# Nanobody designs against a PDZ domain-containing protein from Luteimonas

Target sequence: MRTRGLIMVAGLLAAGFANAGTGCELRLRPETSGFFLNPTLEKVTVVEAAAVDPDRPCPFLAGDELLQINEQVVPGQKARQVMKYWESLSKGMRLDFSVRRDEQVISIIIN

Starting nanobody, numbered sequentially like the target: EVQLVESGGGVVQPGGSLRLSCVASRILSSKSMMAWYRQTPGNQRDWLATIVGKDKLTYADSVKGRFTVSRDNAKNTVYLQMNSLRPEDTALYYCRDFTGDYWGQGTLVTVSS

Computed backbone of the complex, before any changes:
């Protein structure tokens, strides 16, 4: 049960990054709990990060844990809520990602 | 390594209030992300509230309007003010430091008549 929403959630979050103009192709690994149709996201980790355009470096690194995107918290939230937030984002919006990297909280800004 | 110590739990009547404290063993940075969770027996930990820095606050729908997270950097402490408590708020309450992924040991809150 814990893995059933994994591919859908990871694919949607990665597509959202591309739609927001991040310049990244991301492979995400969610750890989930609870009901499989709307699981709780316990932790979302970047497994792989690659620049889509070689002239625009990807600011995410493998091992980054996604903590917050603007006002949307990720750990402890329902997967559908986070996915709905992603669908509401438009290209060109300022995005302030908070990620945990090497025991630090890093802010990644995308304009 | 960070040690987190929660306190302020206890027994309270429905409709009552409690203020929980979480004291960190080292100075929390201005960019630290701290959160409160709770857990009932046999269940996963539920996220309740997050504070990033001084003023980036987010709440779970189940506690929005009743609970308030705040911090006092001079005391190296994060607070959870819980108002209008209900029997379903009975749980073990944990604070979490996302900077190094540390957890406290929890403080028990019991809401009963």
């Amino acid at each position: 049960m814990r893995t059933r929403g994994l591919i859908m959630v990871a694919g949607l979050l990665a597509a959202g990054f591309a739609n927001a103009g991040t310049g990244c192709e991301l492979r995400l690994r969610p750890e989930t709990s609870g009901f499989f149709l709307n699981p709780t996201l316990e932790k979302v980790t970047v497994v792989e990060a690659a620049a889509v355009d070689p002239d625009r470096p990807c600011p995410f690194l493998a091992g980054d844990e996604l903590l917050q995107i603007n006002e949307q918290v990720v750990p402890g939230q329902k997967a559908r809520q986070v996915m709905k937030y992603w669908e509401s984002l438009s290209k060109g919006m300022r995005l302030d990602f908070s990620v945990r990297r090497d025991e630090q909280v890093i802010s990644i800004i995308i304009n | 390594e960070v040690q987190l110590v929660e306190s302020g739990g206890g027994v309270v009547q429905p409709g009552g209030s409690l203020r929980l404290s979480c004291v960190a063993s080292r100075i929390l940075s201005s960019k630290s992300m701290m959160a409160w969770y709770r857990q009932t027996p046999g269940n996963q930990r539920d996220w309740l509230a997050t504070i990033v820095g001084k003023d980036k606050l987010t709440y779970a729908d189940s506690v929005k309007g009743r609970f308030t997270v705040s911090r006092d950097n001079a005391k190296n402490t994060v607070y959870l003010q819980m108002n209008s408590l209900r029997p379903e708020d009975t749980a073990l309450y944990y604070c979490r430091d996302f900077t190094g992924d540390y957890w406290g040991q929890g403080t028990l809150v019991t809401v009963s008549s």

All structures and binding outcomes here are computed predictions, untested by experiment.

## Design 1: M33T and D101N

Problem: The starting nanobody has no reliable placement, so its Met33 (CDR1) and Asp101 (CDR3) have no known partners. Do these polar replacements help?

Solution: Predicted binding is reduced, and the start remains the working design. The variant is also unplaced, so contacts offer no explanation.

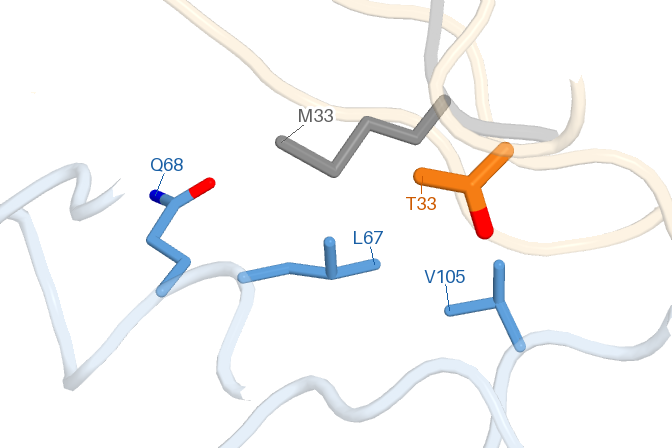
M33T near target Leu67, Gln68 and Val105, with the old side chain gray, the new orange and target residues blue. Dashes in these pictures mark polar contacts in a single prediction; the text goes by what most predictions agree on, which may be fewer bonds.

## Design 2: T58I and F98I

Problem: Binder Thr58 (CDR2) and Phe98 (CDR3) likewise lack defined contacts. How does isoleucine fare at both?

Solution: The pair scores below the working design and is dropped. Its placement stays uncertain, leaving the cause unknown.

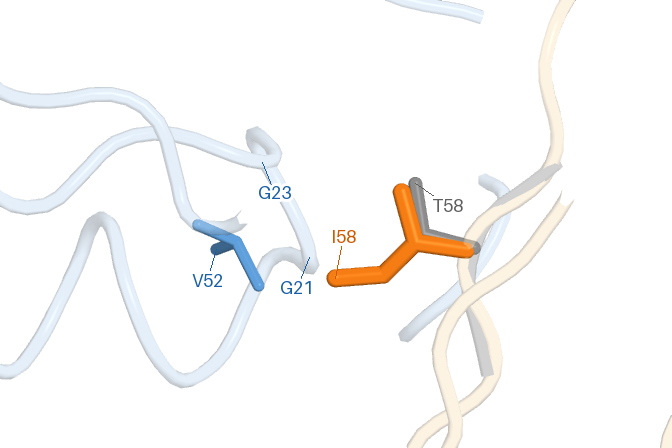
T58I with target Gly21, Gly23 and Val52, the old binder overlaid on the new pose.

## Design 3: V52H and K56R

Problem: The binder's Val52 and Lys56, both in CDR2, have no established partners. What do histidine and arginine bring?

Solution: A large predicted gain makes this the working design, now with a credible pose. His52 hydrogen-bonds to target Gln68. Arg56 forms a salt bridge with target Asp96 and hydrogen-bonds to Ser98 and the Asn70 backbone. These polar links plausibly anchor CDR2, though neither mutation is tested alone.

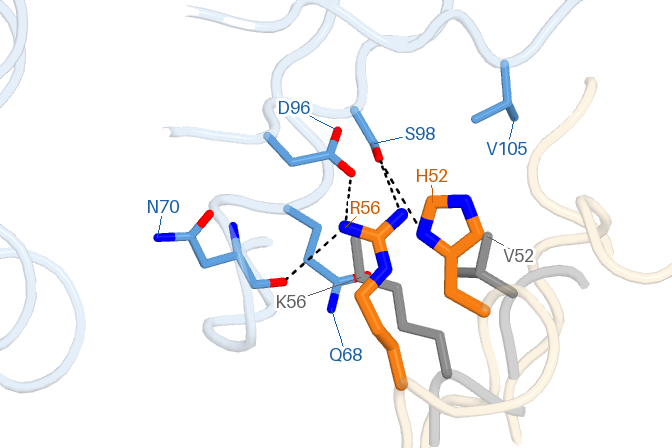
V52H and K56R with target Gln68, Asn70, Asp96, Ser98 and Val105.

## Design 4: T58D and G100Y

Problem: Binder Thr58 rests against target Val73, and the backbone of Gly100 (CDR3) hydrogen-bonds to target Arg100. Is there room for an acid and a ring?

Solution: The pair is predicted to be severely damaging and is discarded. No dependable pose remains. Aspartate may suit the hydrophobic valine poorly, or tyrosine may crowd a loop that needs glycine's flexibility.

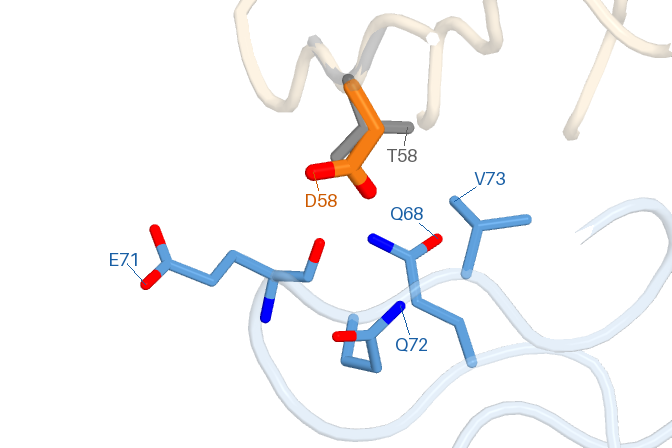
T58D overlaid on the earlier pose, with target Gln68, Glu71, Gln72 and Val73.

## Design 5: T99K and Y102L

Problem: In CDR3, Thr99 grazes target Arg100, Glu103, Gln104 and Val105, while Tyr102 brushes Glu103. What happens with lysine and leucine?

Solution: The result is a predicted loss, so neither stays. Lys99 forms no salt bridge, only skimming target residues 103 to 105, and Leu102 has no lasting contact. Binder Asp101 now leans on target Arg100, apparently too little compensation.

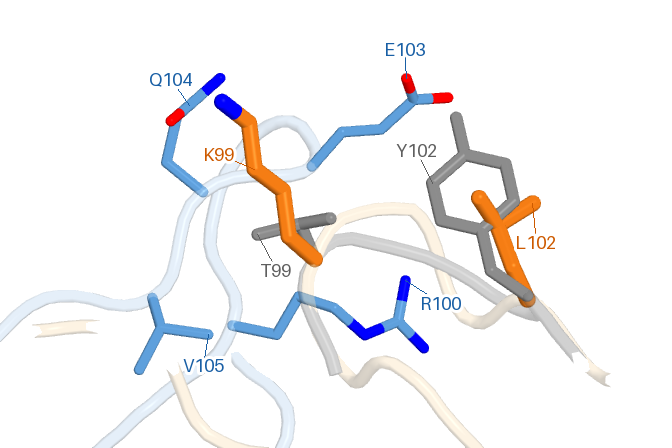
T99K and Y102L with target Arg100, Glu103, Gln104 and Val105.

## Design 6: R56A and T99I

Problem: Binder Arg56 links to target Asn70, Asp96 and Ser98, while Thr99 lightly meets the stretch around Glu103. Can nonpolar residues replace them?

Solution: Predicted binding is sharply reduced, and both are rejected. The pose becomes uncertain. Alanine may leave too little side chain at 56, or isoleucine may suit the largely polar surroundings of 99 poorly.

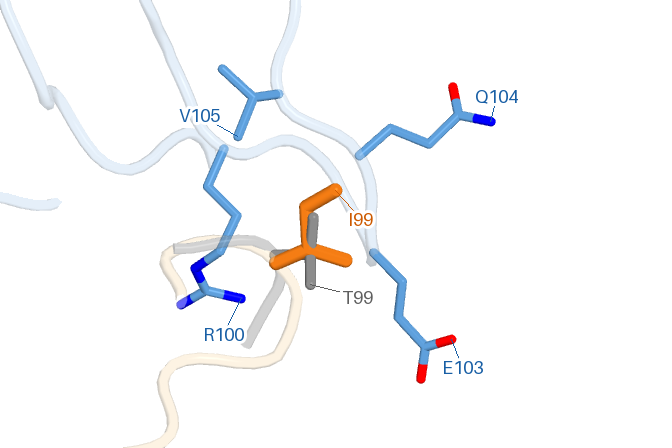
T99I with target Arg100, Glu103, Gln104 and Val105.

## Design 7: T50Y and R96W

Problem: Binder Thr50 (CDR2) contacts target Val73, and Arg96 (CDR3) lies near the similarly charged target Arg100. How do aromatics fare?

Solution: They score far below the working design, which stands. With no reliable placement, one can only infer that added bulk outweighs any relief of charge repulsion.

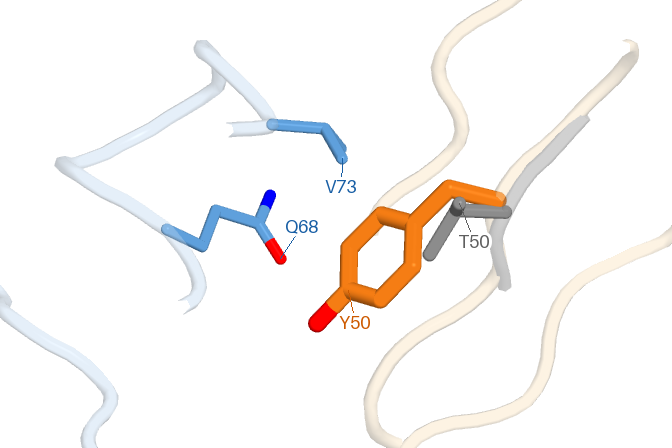
T50Y overlaid on the earlier pose, with target Gln68 and Val73.

## Design 8: L28I and R56K

Problem: Binder Leu28 (CDR1) has no persistent contact, whereas Arg56 engages target Asn70, Asp96 and Ser98. Do conservative mutations matter?

Solution: They are predicted to be damaging and are set aside. Ile28 stays disengaged, and Lys56 keeps only the Asp96 salt bridge. Binder His52 also loses target Gln68, and Thr58 loses Val73, suggesting that CDR2 loosens more broadly.

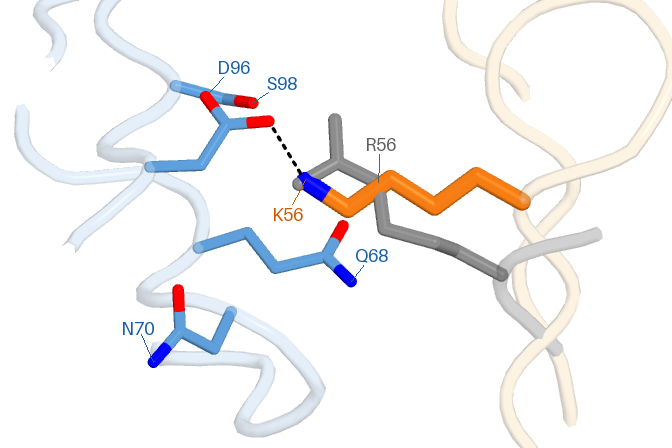
R56K with target Gln68, Asn70, Asp96 and Ser98.

## Design 9: T58S and T99R

Problem: Binder Thr58 lies against target Val73, and Thr99 skims Glu103 and its neighbours. What follows from shrinking one and lengthening the other?

Solution: Predicted binding is improved, and both mutations enter the working design. Ser58 only grazes target Glu71 and Val73, while Arg99 settles against Glu103. That firmer contact may help, but charge alone is a doubtful explanation given the lysine in design 5, and serine may contribute.

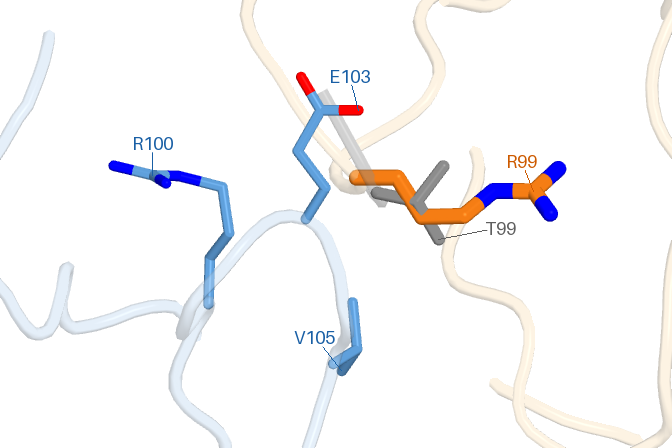
T99R with target Arg100, Glu103 and Val105.

## Design 10: M33W and R99Q

Problem: Binder Met33 nestles against target Leu67, and Arg99 against Glu103. Can tryptophan and glutamine take over?

Solution: A large predicted loss leaves the working design as it is. The variant cannot be placed reliably. A rigid indole may not fit where flexible methionine does, and glutamine may also weaken the CDR3 contact.

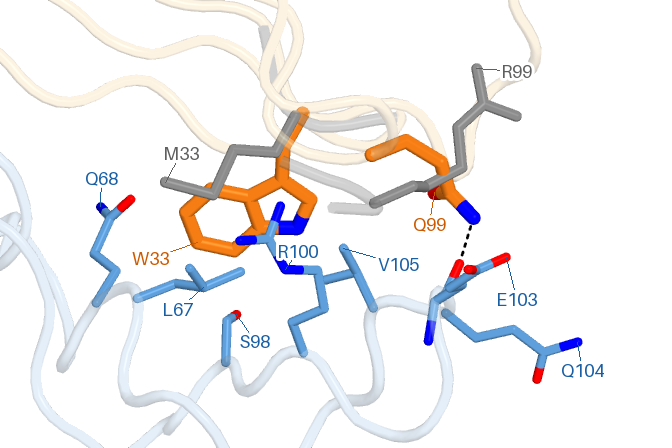
M33W and R99Q with target Leu67, Gln68, Ser98, Arg100, Glu103, Gln104 and Val105.

## Design 11: R56K and R99T

Problem: Binder Arg56 now bonds to target Asp96 and the Asn70 backbone, and Arg99 contacts Glu103. What if both revert to their starting residues?

Solution: The reversion scores below the working design and is not kept. Lys56 retains only Asp96, and Thr99 contacts Glu103. Binder Met33 gains target Gln68 and Val105, and Trp47 gains Val73, but Gln44 loses its packing with Ser33. The hydrogen bonds from His52 to target Gln68 and Tyr102 to Glu103 also vanish, which may account for the decline.

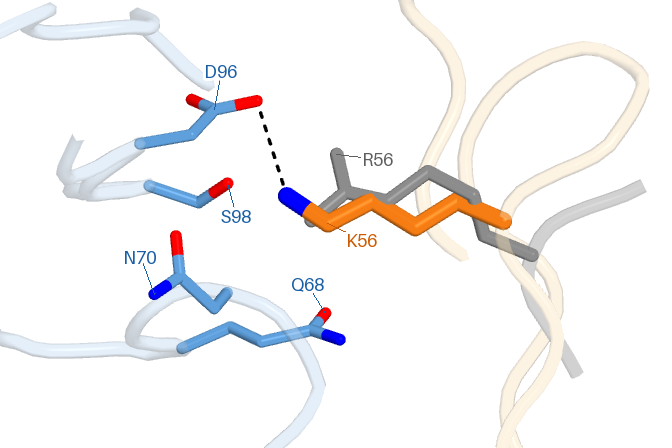
R56K with target Gln68, Asn70, Asp96 and Ser98.

## Design 12: R26K and R99H

Problem: Binder Arg26 (CDR1) has no stable partner, and Arg99 rests on target Glu103. What do lysine and histidine change?

Solution: The pair is predicted to be tolerated, with no clear gain, so both arginines stay. Lys26 remains free, while His99 hydrogen-bonds to target Gln104 and lies against it and Val105. Binder Ser58 gains the target's Glu71 backbone and Val73, Trp47 trades Gln77 for Val73, and Tyr102 loses its Glu103 bond. These shifts seem to cancel.

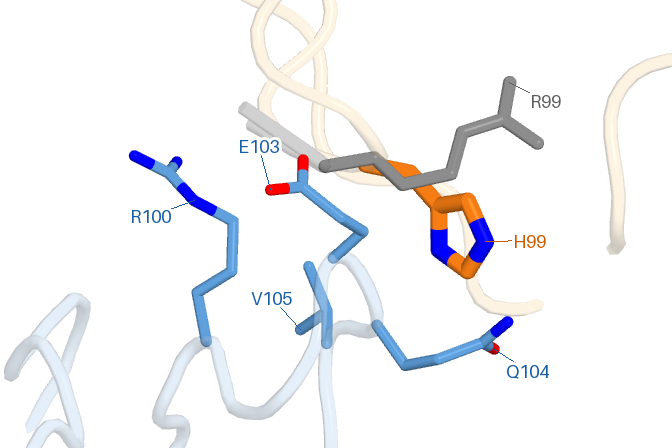
R99H with target Arg100, Glu103, Gln104 and Val105.

## Design 13: F98W and G100D

Problem: Binder Phe98 sits against target Leu67 and Pro75, and Gly100 just reaches target Arg100. How do a larger ring and an acid fare?

Solution: Predicted binding is greatly reduced, and neither is adopted. No trustworthy pose supports a salt bridge from the aspartate. Tryptophan may overfill the hydrophobic patch, or the loop may need its glycine.

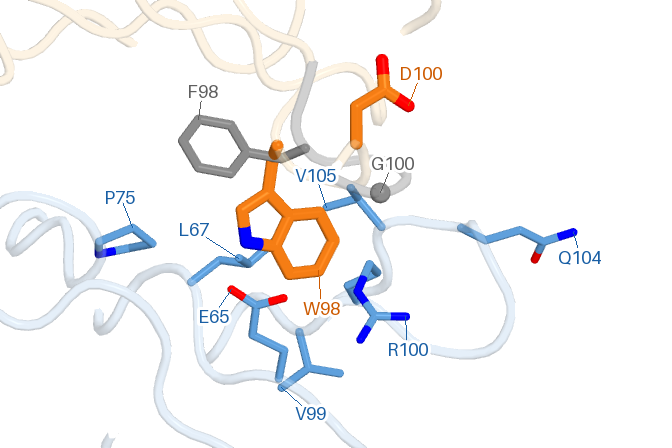
F98W and G100D overlaid on the earlier pose, with target Glu65, Leu67, Pro75, Val99, Arg100, Gln104 and Val105.

## Design 14: M33P and H52L

Problem: Binder Met33 contacts target Leu67, and His52 hydrogen-bonds to Gln68. Can proline and leucine substitute?

Solution: The combination scores far below the working design and is abandoned. Its placement is unresolved. Leucine's side chain cannot hydrogen-bond, and proline restricts the backbone, so either could be responsible.

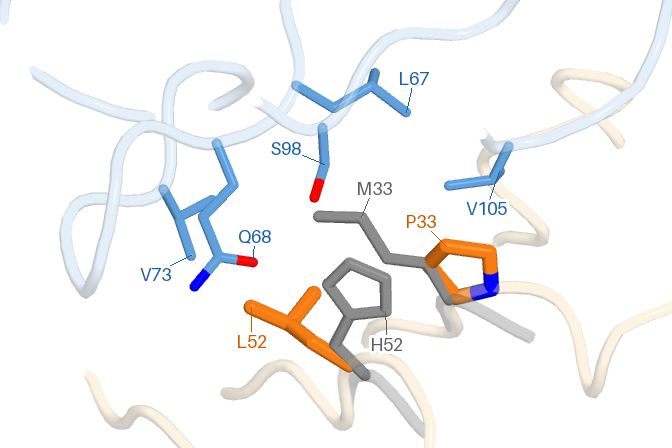
M33P and H52L overlaid on the earlier pose, with target Leu67, Gln68, Val73, Ser98 and Val105.

## Design 15: H52N and R56I

Problem: Binder His52 bonds to target Gln68, and Arg56 to Asp96 and the Asn70 backbone. What results from an amide and a branched hydrophobe?

Solution: The pair is predicted to be advantageous and becomes the working design. Asn52 keeps the Gln68 bond, while Ile56 merely brushes target Gln68 and Glu71. Binder Lys31 gains a backbone-to-backbone hydrogen bond with target Val105, and Met33 adds Gln68 and Val105, though Gln44 loses its packing with Ser33. Closer seating of CDR1 may outweigh the lost salt bridge.

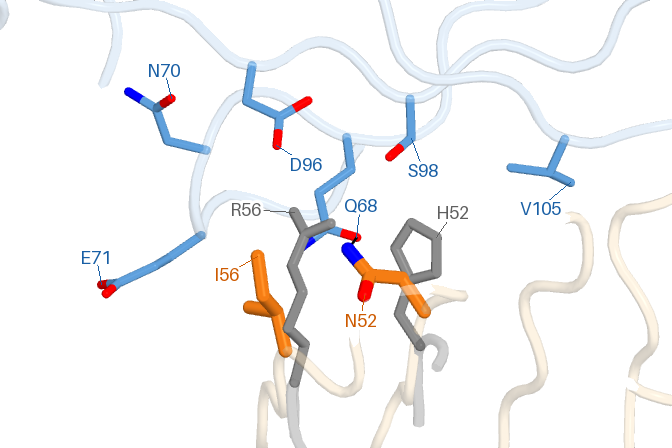
H52N and R56I with target Gln68, Asn70, Glu71, Asp96, Ser98 and Val105.

## Design 16: T50I and G100L

Problem: Binder Thr50 touches target Val73, and Gly100 grazes target Arg100. What does extra hydrophobic bulk do?

Solution: It brings a large predicted loss and is not retained. The pose is no longer dependable, perhaps because one or both positions lack room.

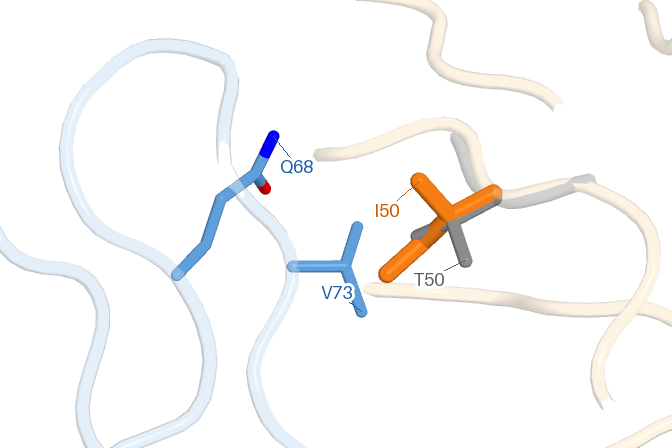
T50I with target Gln68 and Val73.

## The final design

Design 15 is the best overall. Carrying V52N, K56I, T58S and T99R, it scores far above the start and has a confidently predicted interface.

Final sequence: EVQLVESGGGVVQPGGSLRLSCVASRILSSKSMMAWYRQTPGNQRDWLATINGKDILSYADSVKGRFTVSRDNAKNTVYLQMNSLRPEDTALYYCRDFRGDYWGQGTLVTVSS

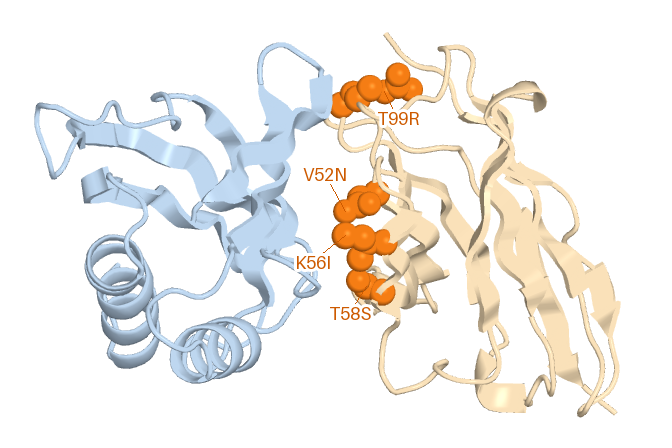
The final complex, with the target pale blue, the binder pale orange and side chains differing from the start as orange spheres.

## What this target wants

The predictions favor a hydrophobic core of moderate bulk: binder Met33 against target Leu67, Gln68 and Val105, Phe98 against Leu67 and Pro75, Thr50 against Val73, and framework Trp47 against Val73, Gly76 and Gln77.

Around it, they favor a hydrogen-bonding side chain at binder position 52, asparagine or histidine, facing target Gln68. Binder Ser58 bonds to the target's Glu71 backbone, Gln44 to Ser33, and the Lys31 backbone to that of Val105. Position 56 need not be charged, at least alongside Asn52. In the final model, binder Lys54 pairs with target Asp96 and bonds to Ser107, despite nearby Arg94.

Target Glu103 draws basic and polar partners: binder Arg26 forms a salt bridge, Tyr102 a hydrogen bond, and Arg99 lies against it and Gln104. Histidine also appears acceptable at 99.

The predictions disfavor replacing binder Gly100, enlarging Thr50 or Phe98, putting tryptophan or proline at 33, and using leucine at 52 or lysine or alanine at 56. Since every mutation comes paired with another, these warnings remain inferences.